# Sequence changes in a nanobody directed at an acyl carrier protein

The target was acyl carrier protein from Actinomycetes.

Target sequence: MSTDVATAAETVRRIWTEVLGDAPGNGAGATFFESGGESITATRLVIRIEEELGAEIEVGDIFEEDPTLESLVRLVGARSGGSEVTP

Starting nanobody, numbered sequentially along the chain: QVQLQESGGGLVQAGGSLRLSCAASGTTFRIAEMGWYRQAPGKERELVAGIHIGGYTNYADSVKSRFTISRDNAKNTVYLQMNSLKPEDTAVYYCAAVPYGLGGTEYWGQGTQVTVSS

The predicted pose of the binder on its target:
């Protein structure tokens, strides 16, 4: 039996890789923008996470936090079922 | 199905200005992100500017302070005001849009030529 948490982490990791590619800077500890992210890839990331997992992640969460993959996985887990509207 | 219609490209002398427009149609989803890429001959396509429906913007360093992106959400239209144009800005400019509800798919216009002469 898989858990929703383990499946969610796998899904977030897959989406991150697909959106940002396999760039060498995308190693452990690299943040979204350190990994080559920008506004369009941030938007695509957020939309895919919301649509595949139902987690309410906003693009502002990416711009304001500049998360690592690890911290994004944690944020998605915390945001399941709710989010703030960002400007 | 999503269609992007660009306008405003053309020939302009260095130091001049152009305003690009791009309207998205063919979807009932709101457009989360709109923006502009450009590609000069022999170079890779690069982001010029992007604007999120929530107001966040992103600019390439090479155009920062000279270009301004804006959008009219009621018309699903993005604008790029290009001032102080340089010959290095010569490229095909492509409109891009990412609607909600379509899996994060990025849609593209056919491109409009901007040529900056000295």
């Amino acid at each position: 039996m898989s858990t929703d948490v383990a499946t969610a982490a796998e899904t977030v990791r897959r989406i991150w890789t697909e959106v940002l590619g396999d760039a060498p800077g995308n190693g452990a500890g690299a943040t979204f923008f350190e990994s080559g992210g920008e506004s369009i890839t941030a938007t695509r990331l957020v939309i895919r996470i919301e649509e595949e997992l139902g987690a309410e992640i906003e693009v502002g969460d990416i711009f304001e936090e500049d998360p690592t993959l690890e911290s994004l996985v944690r944020l998605v887990g915390a945001r399941s079922g709710g989010s703030e509207v960002t400007p | 199905q999503v269609q992007l219609q660009e306008s405003g490209g053309g020939l302009v002398q260095a130091g001049g200005s152009l305003r690009l427009s791009c309207a998205a149609s063919g979807t009932t989803f709101r457009i989360a992100e709109m923006g502009w890429y450009r590609q000069a001959p022999g170079k890779e396509r690069e982001l010029v500017a992007g604007i999120h429906i929530g107001g966040y913007t992103n600019y390439a360093d090479s155009v920062k302070s000279r270009f301004t992106i804006s959008r009219d959400n009621a018309k699903n239209t993005v604008y790029l005001q290009m001032n102080s144009l340089k010959p290095e800005d010569t490229a095909v400019y492509y409109c891009a849009a990412v609607p909600y509800g379509l899996g994060g798919t990025e849609y593209w216009g056919q491109g409009t030529q901007v040529t900056v002469s000295s």

Every structure and outcome here came from computational prediction, and nothing was measured in a laboratory.

## 1. N58Y and G104E

The N58Y and G104E changes severely compromised predicted affinity for the target. In the binder's CDR2, N58 had rested against target E38 and S39 and hydrogen-bonded to the S39 backbone. In CDR3, the backbone of G104 had bonded to target R44. The variant could not be placed reliably, perhaps because a larger side chain crowded either site. The starting design remained the parent sequence.

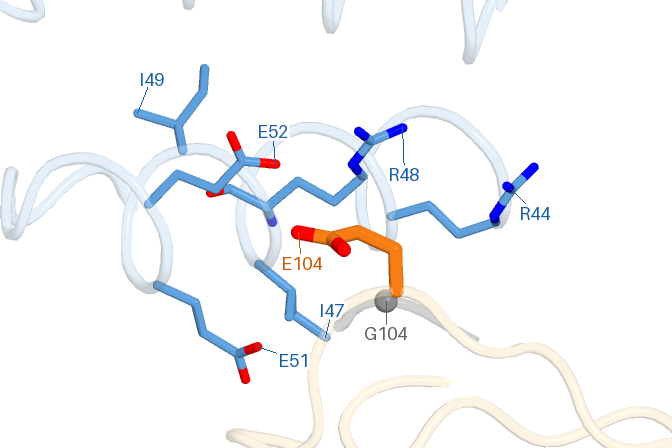
G104E laid onto the earlier pose near target R44, I47, R48 and E51, with the old side chain gray, the new one orange and target residues blue. Throughout, dashed lines are the polar contacts of just the one model drawn; the text counts only contacts that most of the models share.

## 2. G54F and N58D

The modelled interaction with the target benefited from G54F and N58D, both in CDR2. Binder D58 kept the bond to the backbone of target S39 and met target F63, despite lying near the like charge of target E38. Binder framework residue Y37 gained a hydrogen bond to E38. Position 54 had no consistent contact before or after, so aspartate seemed the likelier contributor, though it was not tested alone. Both changes entered the parent sequence.

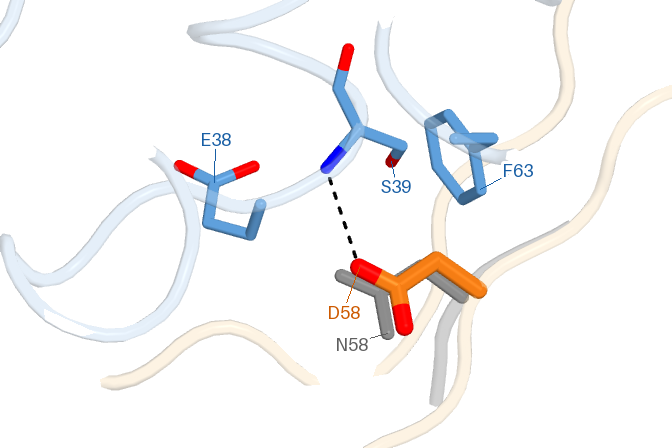
N58D beside target E38, S39 and F63.

## 3. L102P and G104E

With L102P and G104E in CDR3, the complex was expected to form far less readily. Binder L102 had only grazed target E51, while G104 had offered its backbone to target R44. No dependable binding geometry emerged. Proline restricts the backbone and replacing glycine removes flexibility, so either might have distorted the loop. Neither was kept.

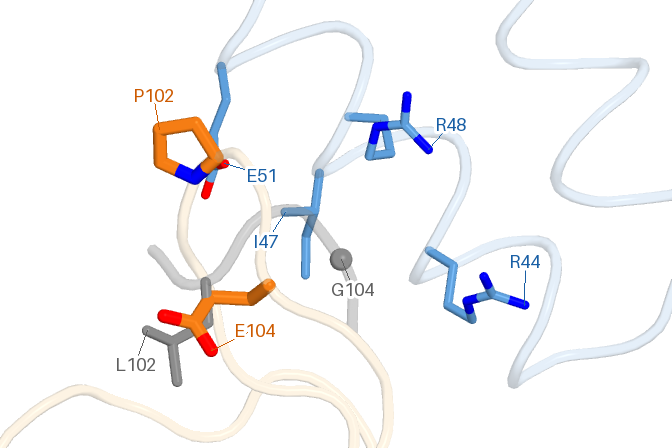
G104E and L102P laid onto the earlier pose near target R44, I47, R48 and E51.

## 4. H52M and G103W

As for H52M and G103W, predicted binding became much worse. Binder H52 in CDR2 had lain against target T43 and V59, and the G103 backbone in CDR3 had bonded to target E51. The variant's placement was too uncertain to show whether losing the histidine ring or adding tryptophan's bulk mattered more. The parent sequence stood.

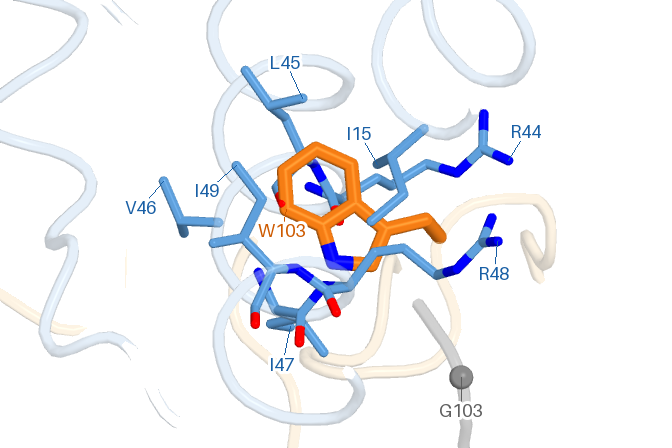
G103W laid onto the earlier pose near target R44, L45, I47 and R48.

## 5. E33P and D58N

The E33P and D58N changes sharply lowered computed affinity. Binder E33 in CDR1 had touched target S39, I40 and T43, hydrogen-bonding to the serine and threonine. Proline's side chain cannot make such bonds, and D58N also undid an earlier change beside S39. Either could have contributed, but there was no trustworthy pose to inspect, and both were dropped.

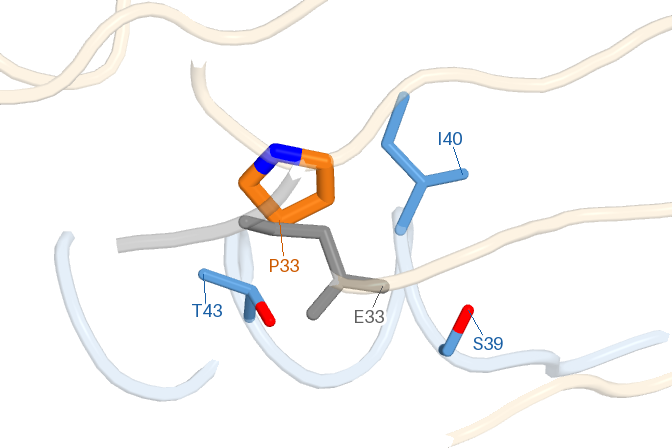
E33P beside target S39, I40 and T43.

## 6. E33H and G103R

The predicted interaction between the target and the E33H, G103R variant improved. Binder H33 covered target S39, I40 and T43 as glutamate had, keeping a hydrogen bond to S39 and exchanging the one to T43 for one to the I40 backbone. Binder R103 preserved the backbone bond to target E51. Meanwhile, target I40 gained contact with binder V98 and lost it with L47, and binder D58 no longer sat close to target E38.

Histidine may have suited this partly polar, partly hydrophobic patch, and the shift toward positive charge may have suited an acidic target. The changes were not separated, and both joined the parent sequence.

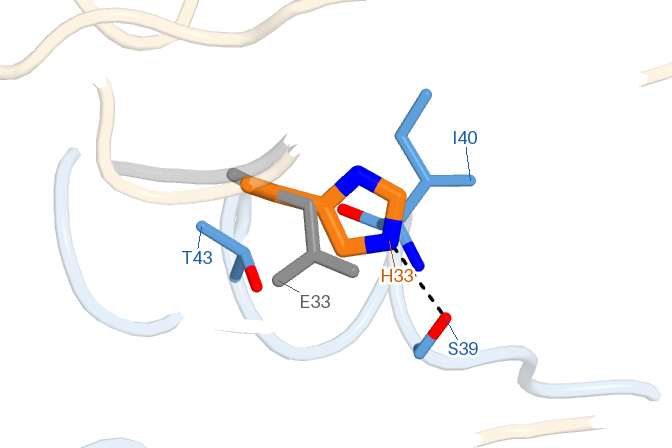
E33H beside target S39, I40 and T43.

## 7. F29Y and T57M

After F29Y and T57M, the complex was predicted to form more readily. Binder position 29 in CDR1 made no lasting contact with either side chain, and position 57 in CDR2 merely brushed target F63 both times. The contacts did not explain the gain. Both changes were carried forward.

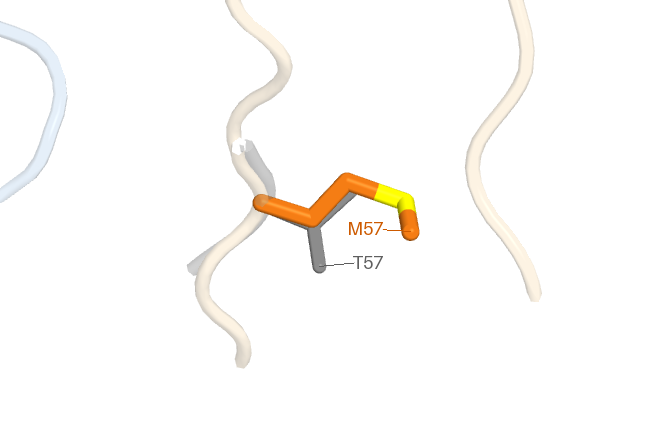
T57M, with no target residue near enough to be drawn.

## 8. Y56D and G104R

In the case of Y56D and G104R, modelled binding deteriorated greatly. Binder Y56 in CDR2 had spread across target V59, G60 and F63 and hydrogen-bonded to E64. Aspartate would remove that aromatic surface and put a negative charge near E64, while arginine at 104 would bring a positive charge toward target R44. Both were plausible causes, although the variant had no reliable pose. It was set aside.

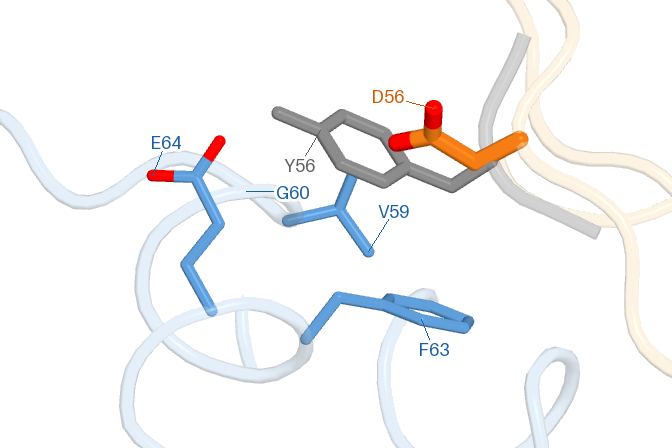
Y56D laid onto the earlier pose near target V59, G60, F63 and E64.

## 9. D58I and R103V

The D58I and R103V changes greatly weakened predicted affinity. Binder I58 touched target S39 and F63 but lacked aspartate's hydrogen bonds to S39. Binder V103 leaned on target R48, removing a pairing of like charges, yet lost the backbone bond to E51. Target R44 also lost its packing against binder V98 and E106. New hydrophobic contacts, including binder A32 with target I47 and binder W108 with target I40, apparently did not compensate. The parent sequence was retained.

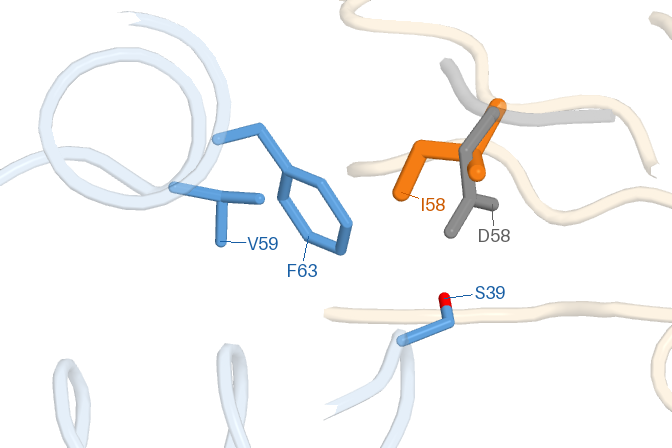
D58I near target S39, V59 and F63, with the old binder laid onto the new pose.

## 10. M57F and D58T

The computed interaction suffered heavily in the M57F, D58T variant. Binder F57 only skimmed target S39 and F63. Binder T58 met target E38 and kept the bond to the S39 backbone, but not that to its side chain. Binder H33 regained hydrogen bonds to target S39 and I40 that the current parent's model lacked, while binder E106 lost a salt bridge with target R44. The losses may have outweighed the gains, and neither change was adopted.

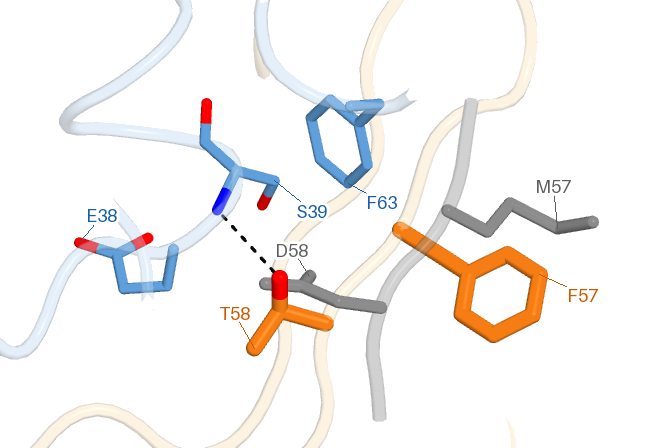
D58T and M57F beside target E38, S39 and F63.

## 11. H33S and G104D

With H33S and G104D, the modelled complex formed much less readily. Binder S33 touched target I40 and bonded to T43 but no longer reached S39. Binder D104 made salt bridges with target R44 and R48, and binder R103 made one with E51.

However, the backbone bonds from binder positions 101 and 104 disappeared, as did the contact of binder Y100 with target I47 and a bond from binder D58 to S39. Complementary charges seemingly could not replace the original fit, and the variant was discarded.

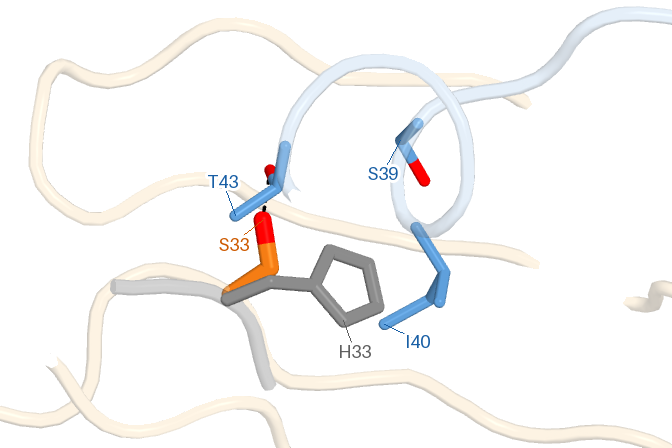
H33S beside target S39, I40 and T43.

## 12. I51L and Y56N

When it came to I51L and Y56N in CDR2, predicted binding got worse. Binder N56 still touched target V59 and F63 but lost G60 and the hydrogen bond to E64, probably for lack of tyrosine's reach. Binder position 51 lost its faint contact with target S39, and binder D58 lay near the like-charged target E38 again. The parent sequence was unchanged.

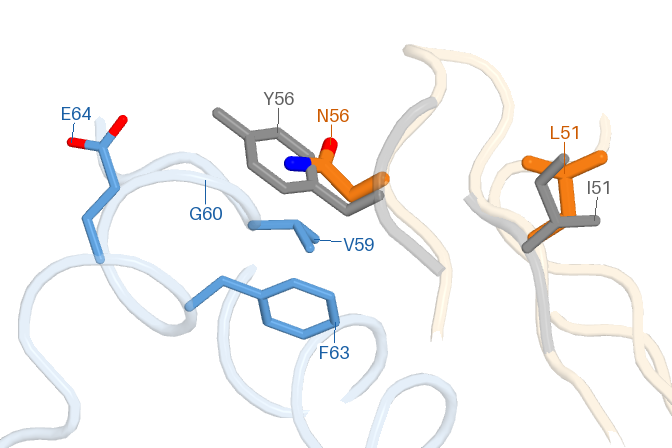
Y56N and I51L with target V59, G60, F63 and E64.

## 13. I51M and Y56N

The I51M and Y56N changes cut expected affinity steeply. The contacts shifted as in the preceding variant, with binder M51 making no persistent contact. Since the two variants differed only at position 51, methionine appeared less well tolerated than leucine in this background, for reasons the contacts did not reveal. Neither change was kept.

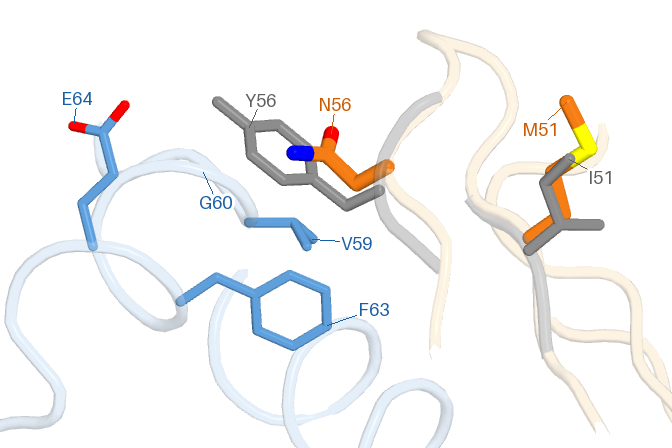
Y56N and I51M with target V59, G60, F63 and E64.

## 14. Y56Q and D58T

The predicted interaction between the target and the Y56Q, D58T variant suffered badly. Binder Q56 scarcely reached target F63 and T58 scarcely reached S39, so both positions gave up their hydrogen bonds and close packing. Target R44 also lost its contacts with binder V98 and G104, suggesting that loosening CDR2 had disturbed CDR3. The variant was not pursued.

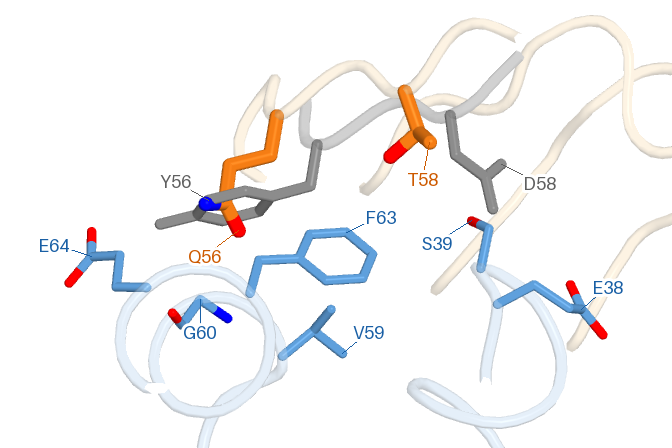
Y56Q and D58T with target E38, S39, V59, G60, F63 and E64.

## 15. G101R and G104R

Once the binder carried G101R and G104R, its complex was expected to form far less readily. The glycines had bonded through their backbones to target E51 and R44, respectively. No credible pose remained. Long side chains may have obstructed this close approach, with repulsion from R44 a possible further cost. The parent sequence stood.

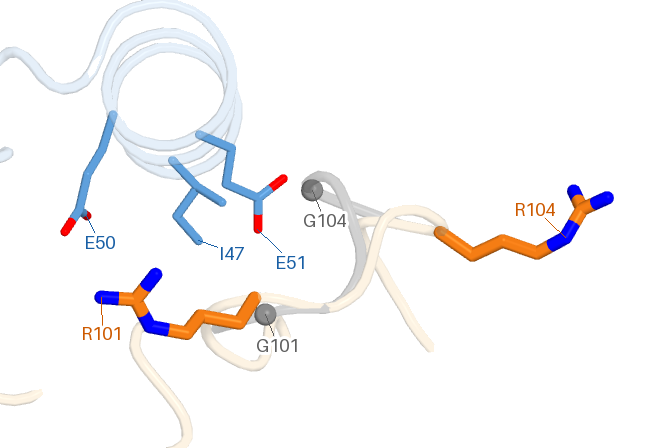
G101R and G104R near target I47, E50 and E51.

## 16. M57T and D58N

As for M57T and D58N, which restored two starting residues, computed binding worsened. Binder position 57 still just brushed target F63. Binder N58 kept the bond to the backbone of target S39 but lost that to its side chain, while binder H33 regained bonds to S39 and I40. Aspartate may have been the better acceptor for the serine hydroxyl, though a contribution from methionine could not be excluded. M57 and D58 stayed.

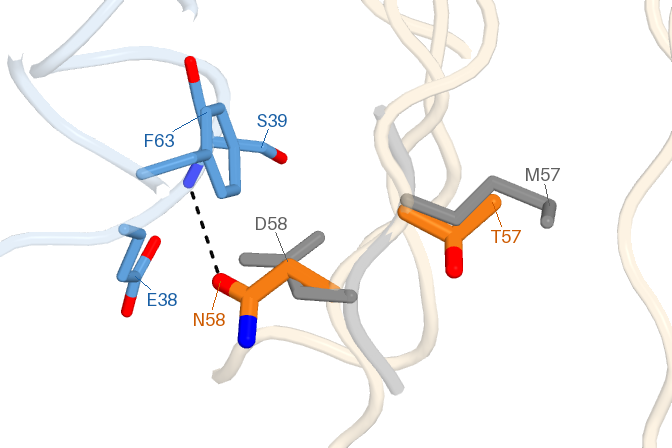
D58N and M57T beside target E38, S39 and F63.

## 17. Y56V and P99I

The Y56V and P99I changes strongly compromised modelled affinity. Binder V56 touched only target F63, giving up V59, G60 and the bond to E64. Binder position 99 in CDR3 grazed target I47 before and after. The missing tyrosine offered the more visible explanation, but removing proline might also have loosened the loop. Both changes were left behind.

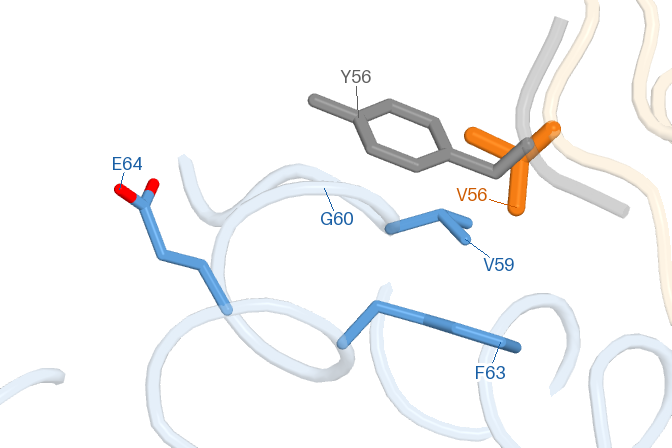
Y56V beside target V59, G60, F63 and E64.

## The final design and what the target favored

The best design was variant 7, which carried F29Y, E33H, G54F, T57M, N58D and G103R. It had a confidently modelled interface and was predicted to bind far better than the starting nanobody.

Final sequence: QVQLQESGGGLVQAGGSLRLSCAASGTTYRIAHMGWYRQAPGKERELVAGIHIFGYMDYADSVKSRFTISRDNAKNTVYLQMNSLKPEDTAVYYCAAVPYGLRGTEYWGQGTQVTVSS

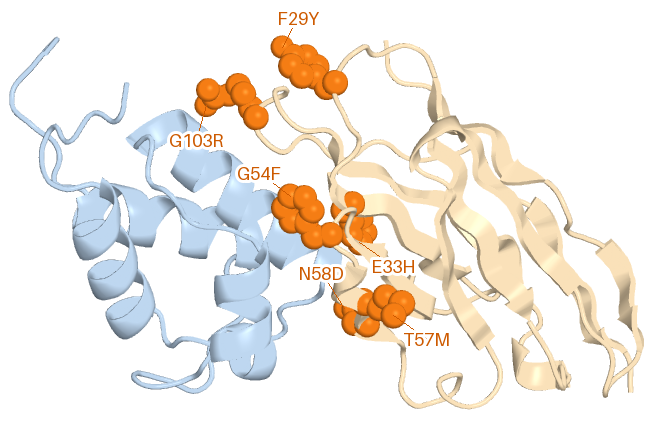
The whole final complex, with the target pale blue, the binder pale orange and side chains that differ from the start as orange spheres.

Because changes always came in pairs, preferences at single positions remained inferences. In CDR2, the predictions favored tyrosine at 56, broad enough to cover target V59, G60 and F63 and able to bond to E64. They also favored aspartate at 58 as a compact hydrogen-bond acceptor for target S39. In CDR1, histidine at 33 offered a polar ring to target S39, I40 and T43. Binder H52 supported this region against target T43 and V59, as did the unvaried framework residues Y37 and L47 against target I40 and E38.

In CDR3, the predictions favored backbone hydrogen bonds from positions 101 and 103 to target E51 and from 104 to R44, with glycine at 101 and 104 and room for arginine at 103. Binder V98 and Y100 supplied packing and E106 a salt bridge to target R44, although none was varied.

The predictions argued against smaller side chains at 56, proline or serine at 33, replacing D58, and putting either charge at 104. Variants that gained salt bridges or hydrophobic contacts while surrendering CDR3's backbone bonds were predicted to bind much worse.